# Design review: a minibinder for a Rothia winged helix-turn-helix regulator

A phenylalanine touched by four binder side chains lies at the centre of this site on a winged helix-turn-helix transcriptional regulator from Rothia. The binder is a helical protein of 64 residues. Nothing here is measured: all structures and outcomes are computed predictions.

Target: MTQSHHADRHKNSAEANTDHADHTAHVHEAPASAPLFEGSGPKDWEEQFGPSVAIFSALANPLRLAIAHHLVHRPHSVSELHTCLGISQPLASHHLRILREAHVIDREQHGRTTIYRLKDHHISHIVTDVHEHMREHHAD

Starting binder: MSSEELYEMYLELMKKLAPYVSEKDFNGFKAMLEAAMEEGDDEKIFGVYMLFYFRAKRAEEASQ

Computed backbone of the complex, before any changes:
């Protein structure tokens, strides 16, 4: 299914030949090569940005942000997290599920213990940046 | 705070960074923010704003 589209017809009026647009070495990259909203409307936008929006949406809750922030430092079990945060284990488990469904964290079974970790280093940077932004702006 | 109040607050914050994004991109993020508000999904309103914020801040930093 990887050939799910007829790339042969994809000469799109949108001039989609920007495969190397992320030349960060060019410093002040002209915005012309980095338009975010290409395609025919909200359906394409949701497909393109929905997963990214979901990650940030999962971090909107103070407890989930706190959980994710602990995981920036090292992986944790639910036992460790609920104790560190002073919340019940069912509440911690509830929020861990939301974070996992948004692809913010993964879980791994180590013997009888489930260990949670951030999905990758990109998520770690996002969590750190969101935490710092909220500290500066009191967004809520 | 109602979803409409959150939408208006975040839209005002987005406007401060509008010079660093194209008009088309700004309007696209605004449309996503409106859709989240119409759904009553406050966490999604926040999510759309944060995505906009980091992309716009990257552009601002590159311009300086």
């Amino acid at each position: 299914m990887t050939q799910s589209h007829h790339a042969d017809r994809h000469k799109n009026s949108a001039e989609a030949n920007t495969d190397h647009a992320d030349h960060t070495a060019h410093v002040h990259e002209a915005p012309a090569s980095a338009p975010l909203f290409e395609g025919s409307g909200p359906k394409d936008w949701e497909e393109q940005f929905g997963p990214s929006v979901a990650i940030f949406s999962a971090l909107a809750n103070p407890l989930r942000l706190a959980i994710a922030h602990h995981l920036v430092h090292r992986p944790h079990s639910v036992s460790e997290l609920h104790t560190c945060l002073g919340i019940s284990q069912p509440l911690a488990s509830h929020h861990l599920r939301i974070l996992r469904e948004a692809h913010v964290i993964d879980r791994e079974q180590h013997g009888r213990t489930t260990i949670y970790r951030l999905k990758d280093h990109h998520i770690s940077h996002i969590v750190t940046d969101v935490h710092e932004h909220m500290r500066e702006h009191h967004a809520d | 705070m109602s979803s409409e109040e959150l939408y208006e607050m975040y839209l005002e914050l987005m406007k401060k960074l509008a010079p660093y994004v194209s008009e088309k991109d700004f309007n696209g993020f605004k449309a996503m923010l409106e859709a989240a508000m119409e759904e009553g999904d406050d966490e999604k309103i926040f999510g759309v704003y944060m995505l906009f914020y980091f992309r716009a801040k990257r552009a601002e930093e590159a311009s300086q």

That phenylalanine, target F56, meets F46, M50, L51 and F54 on binder helix 3. On the same helix, E43 and K44 form salt bridges with target R64 and E46. Binder helix 2 covers the target's P35–F37 loop, W45 and F49. Each mutant is built on and compared with the incumbent, the best design so far.

## 1. I45L + R55Y

The predicted affinity conferred by I45L + R55Y exceeds that of the starting design. On helix 3, neither isoleucine nor leucine at 45 makes steady target contact, while Y55 lies against target L36, as the arginine does. An aromatic ring may suit that nonpolar neighbour better, but the two effects cannot be separated. Both mutations carry forward.

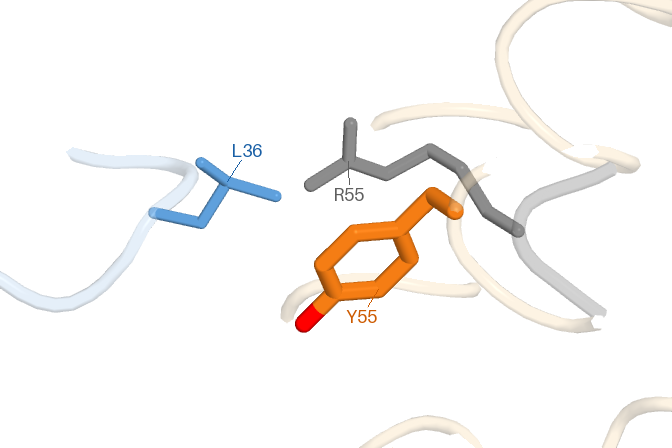
R55Y beside target L36, with the old side chain gray, the new one orange and the target blue. Only one of the repeated predictions is pictured each time, with dashes for its possible hydrogen bonds; the discussion ignores those that don't recur across predictions.

## 2. S22I + F46W

If the binder takes on S22I + F46W, its engagement with the target will likely be severely impaired. Loop residue 22 gains contact with target P35, and W46 adds target F56 to the phenylalanine's partners, A60, V130 and M134. Added contacts do not explain the loss; the tryptophan may be too bulky, or the loop may need its serine.

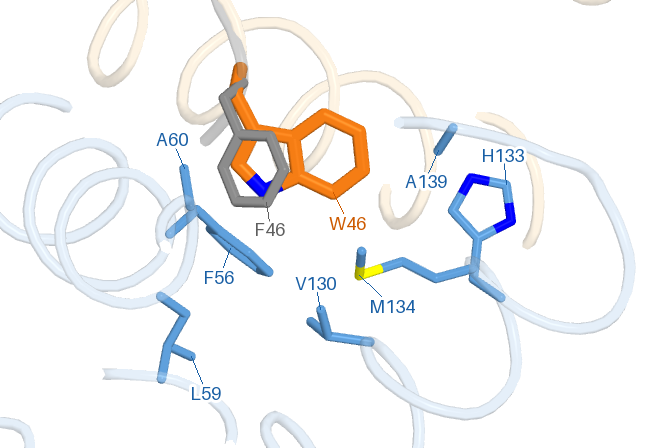
F46W among target F56, A60, V130 and M134.

## 3. Y49M + Y55P

Y49M + Y55P, compared with the incumbent, is predicted to reduce affinity sharply. In the incumbent, Y49 rests on target H133 and hydrogen-bonds to it, while Y55 covers target L36. The mutant cannot be placed reliably. Methionine lacks the hydroxyl and proline tends to break helices, so either could be responsible.

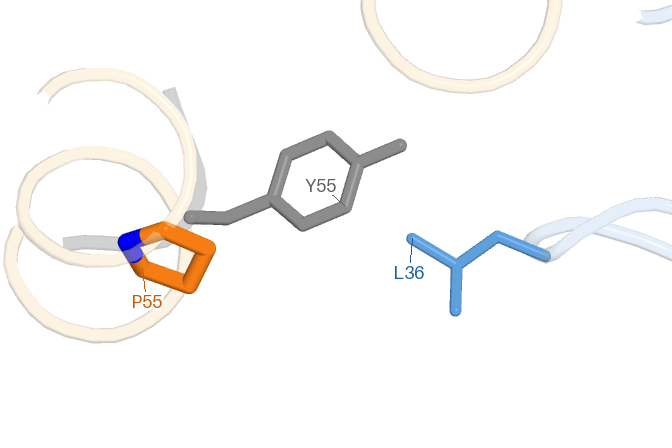
Y55P near target L36, with the mutant laid onto the incumbent's pose.

## 4. K44R + Y49F

Computed against the incumbent, K44R + Y49F is strongly negative for binding. No dependable complex emerges, although both mutations are conservative. Phenylalanine cannot make the tyrosine's hydrogen bond to target H133, and arginine may fit the salt bridge to target E46 less well than lysine.

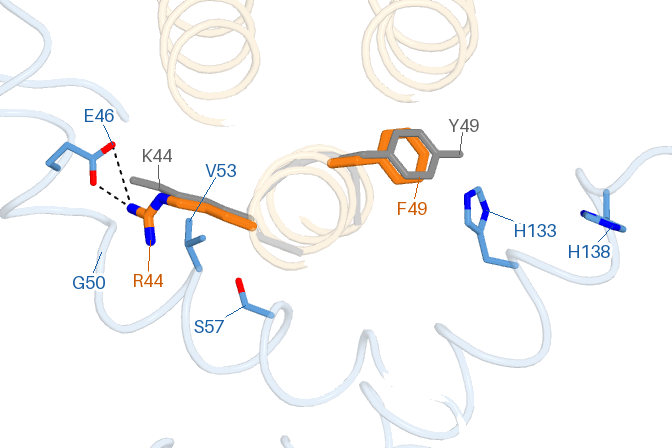
K44R + Y49F with target E46, V53, S57 and H133.

## 5. M50F + F54L

With M50F + F54L, the modelled binder appears to bind about as tightly. F50 keeps the methionine's contacts with target F56, V130 and H133 and adds D129, whereas L54 gives up D129 and V130 and retains F56. Binder E43 also gains packing against target S57. Growth at one position may offset shrinkage a helical turn away. The incumbent stays.

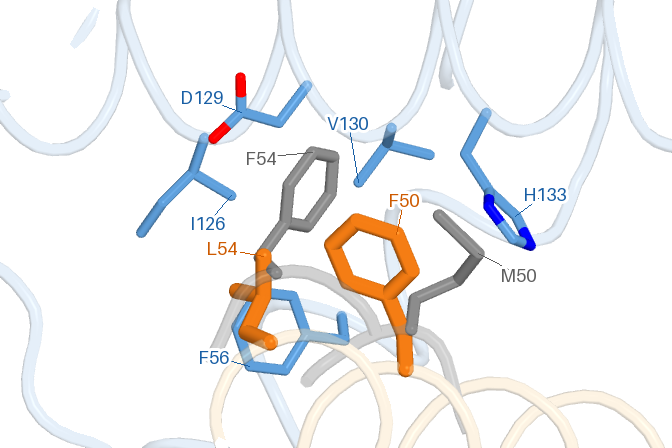
M50F + F54L facing target F56, D129, V130 and H133.

## 6. S22T + E43A

The predicted affinity of S22T + E43A trails the incumbent's by a wide margin. The pose shifts, and T22 only grazes target Q3. A43 keeps the backbone hydrogen bond to target S57 and packs there, but loses the glutamate's contact with A60 and salt bridge to R64. That lost charge pair is a plausible cause, though not isolated here.

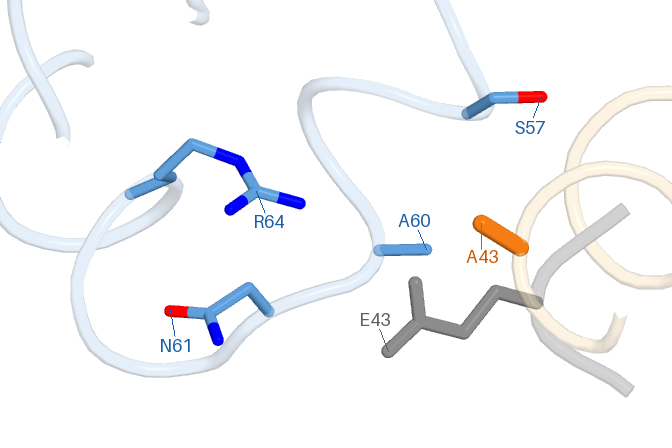
E43A near target S57, A60, N61 and R64.

## 7. Y49M

Y49M alone is expected to impair engagement severely. The mutant has no trustworthy placement, suggesting that a flexible methionine cannot replace the tyrosine's ring and hydroxyl at target H133. This mutation could account for mutant 3 by itself, which leaves the proline's effect unknown.

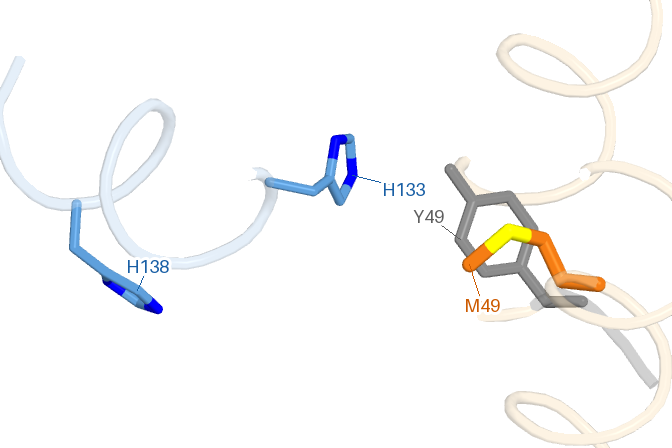
Y49M beside target H133 and H138.

## 8. L13E + E43G

L13E + E43G is predicted to reduce affinity greatly, and the binder's position becomes uncertain. L13, on helix 1, has no lasting target contact in the incumbent. Glycine at 43 removes the side chain that reaches target A60 and R64, and may also loosen helix 3. This pair alone cannot apportion the loss.

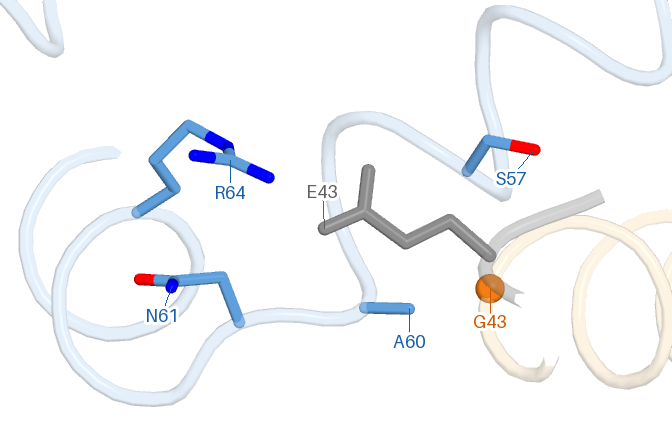
E43G near target S57, A60, N61 and R64.

## 9. G47L

The computed outcome of G47L is strongly negative for binding. In the incumbent, this helix 3 glycine just brushes target V53, F56 and S57; with leucine, no reliable arrangement is found. The helices probably approach too closely here to admit a large side chain.

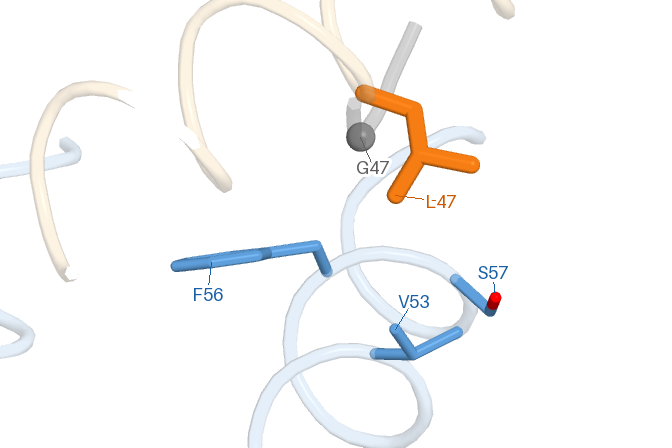
G47L facing target V53, F56 and S57.

## 10. A59E + E60K

With A59E + E60K, the modelled binder appears to bind more tightly. Neither original residue, near the end of helix 3, holds a steady target contact. Now the pose shifts and E59 hydrogen-bonds to target S33, while K60 remains free of the target. The new bond or the rearranged charges may help. Both mutations join the incumbent.

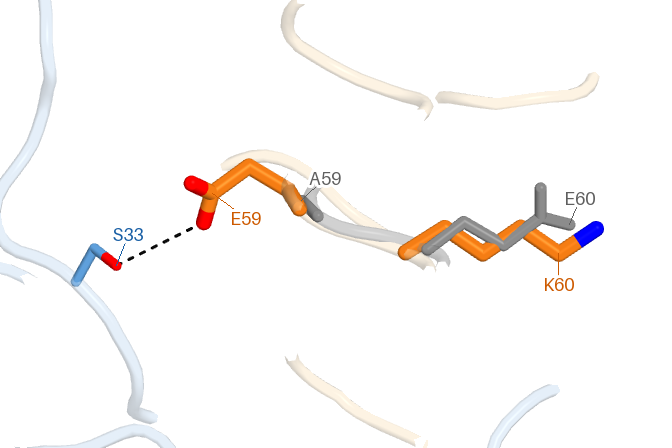
A59E + E60K near target S33, with the old binder laid onto the new pose.

## 11. G47A

The affinity predicted for G47A falls far below the incumbent's. Alanine presses on target V53, F56 and S57, which glycine only skims, and the pose moves. Binder E43 loses its backbone hydrogen bond to target S57, and binder V48 leaves target V53. Binder K57 gains a salt bridge to target D129, but binder E39 nears the like charge of target E46. Even one methyl group seems enough to unseat the helix.

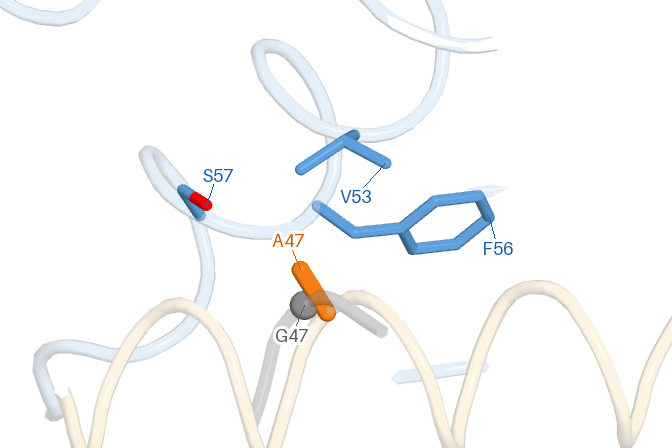
G47A facing target V53, F56 and S57.

## 12. L13E

If the binder takes on L13E alone, its engagement is expected to improve. Neither side chain makes steady target contact; the pose shifts, and binder E59 loses its hydrogen bond to target S33. The contacts do not explain the gain. L13E carries forward, and points to E43G as the liability in mutant 8, although the background differs.

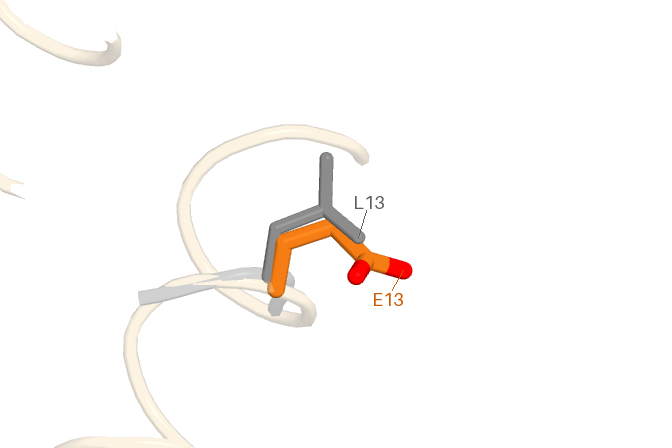
L13E, with no target residue close enough to draw.

## 13. E43W + Y53R

E43W + Y53R is predicted to weaken binding greatly, leaving no credible complex. Tryptophan cannot form the glutamate's salt bridge with target R64, and arginine replaces a ring that lies against target H133. Earlier mutants cast suspicion on position 43, but Y53R may contribute.

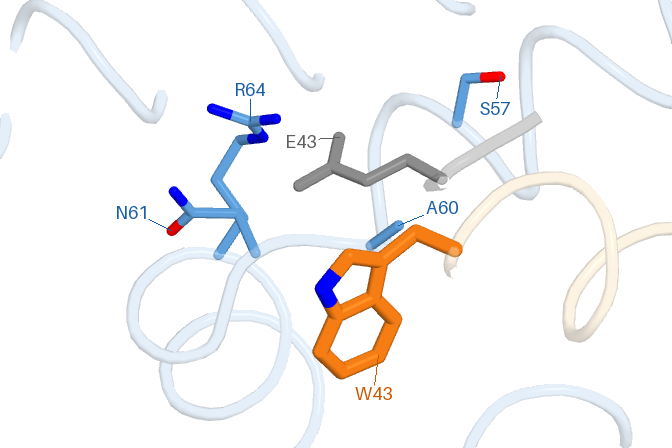
E43W near target S57, A60, N61 and R64.

## 14. M50Q + E59L

Computed against the incumbent, M50Q + E59L is heavily unfavorable for binding. In the incumbent, M50 nestles among target F56, V130 and H133, and E59 touches target A32. The mutant's placement is unresolved. A polar amide may be poorly suited to the largely nonpolar patch around position 50.

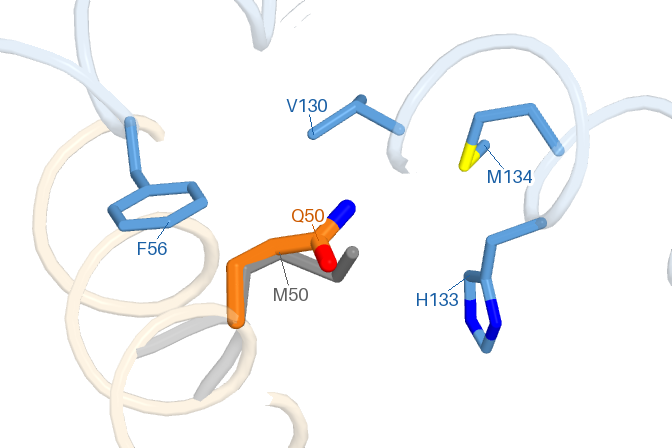
M50Q among target F56, V130, H133 and M134, with the mutant laid onto the incumbent's pose.

## 15. K44L

With K44L, the modelled binder appears to bind far less tightly. The salt bridge to target E46 disappears, and leucine makes only glancing contact with target V53 and S57. So little packing apparently cannot repay the lost charge pair.

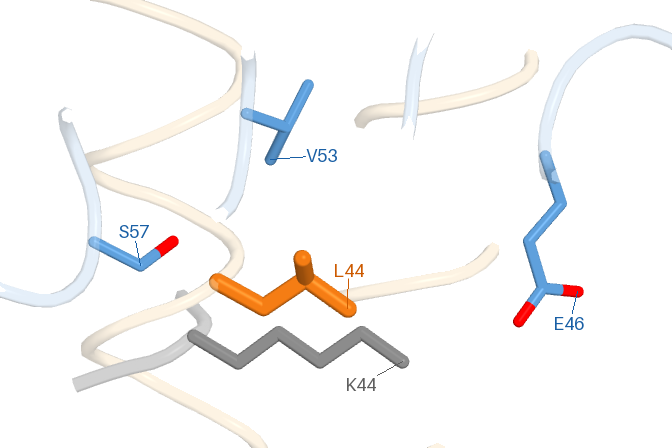
K44L with target E46, V53 and S57.

## 16. E59L

The predicted affinity conferred by E59L roughly equals the incumbent's. Position 59 loses contact with target A32, and binder F46 with target V130, at little apparent cost. This implicates M50Q as the main problem in mutant 14. The incumbent keeps E59.

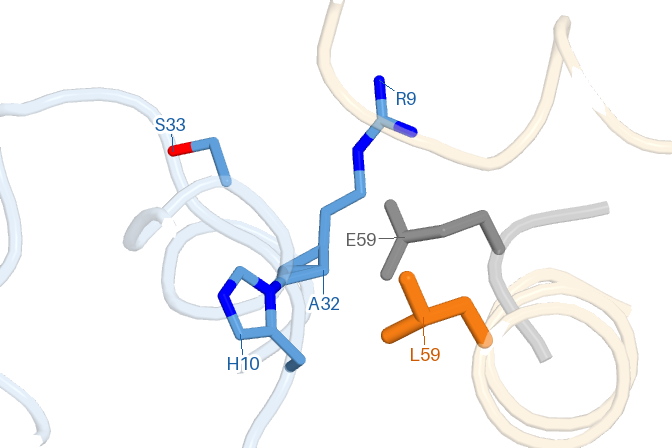
E59L near target R9, H10, A32 and S33.

## 17. E43V

If the binder takes on E43V, its engagement is expected to suffer severely. No reliable pose remains. Valine has no charge to offer target R64, and its branched side chain may disturb the helix where it meets target S57 and A60. This single mutation supports what the paired ones suggest about E43.

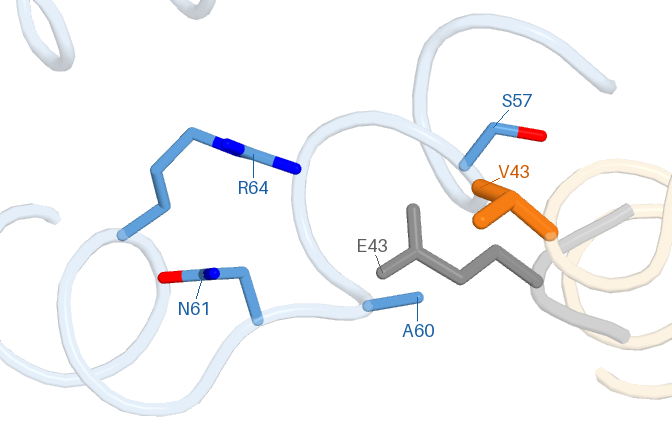
E43V near target S57, A60, N61 and R64.

## The final design and what the target wants

Mutant 12 is the overall best. It carries L13E + I45L + R55Y + A59E + E60K and is predicted to bind far better than the start, with a confidently modelled interface.

Final binder: MSSEELYEMYLEEMKKLAPYVSEKDFNGFKAMLEAAMEEGDDEKLFGVYMLFYFYAKREKEASQ

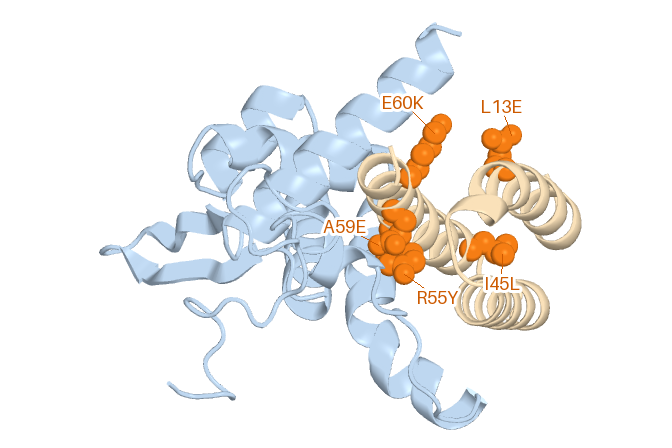
The final complex, with the target pale blue, the binder pale orange and side chains that differ from the start as orange spheres.

The predictions favor a nonpolar face on binder helix 3: M50, L51 and F54 around target F56, with binder F46 against target A60, V130 and M134. Hydrophobic exchange is tolerated in M50F + F54L, whereas a polar residue at 50 appears costly. Binder position 47 favors glycine, with even alanine disfavored. On helix 2, D25 hydrogen-bonds to the backbone of target L36 and F37, while binder F29 and M32 add packing; these positions remain untested.

The predictions also favor keeping binder E43 opposite target R64, and binder K44 opposite target E46, so avoid hydrophobic replacements there. Tyrosine is preferred at binder 49, although its contact with target H133 is not a steady feature of the final model. The predicted gains come from the margins and from positions off the interface, with the central packing and both salt bridges left intact.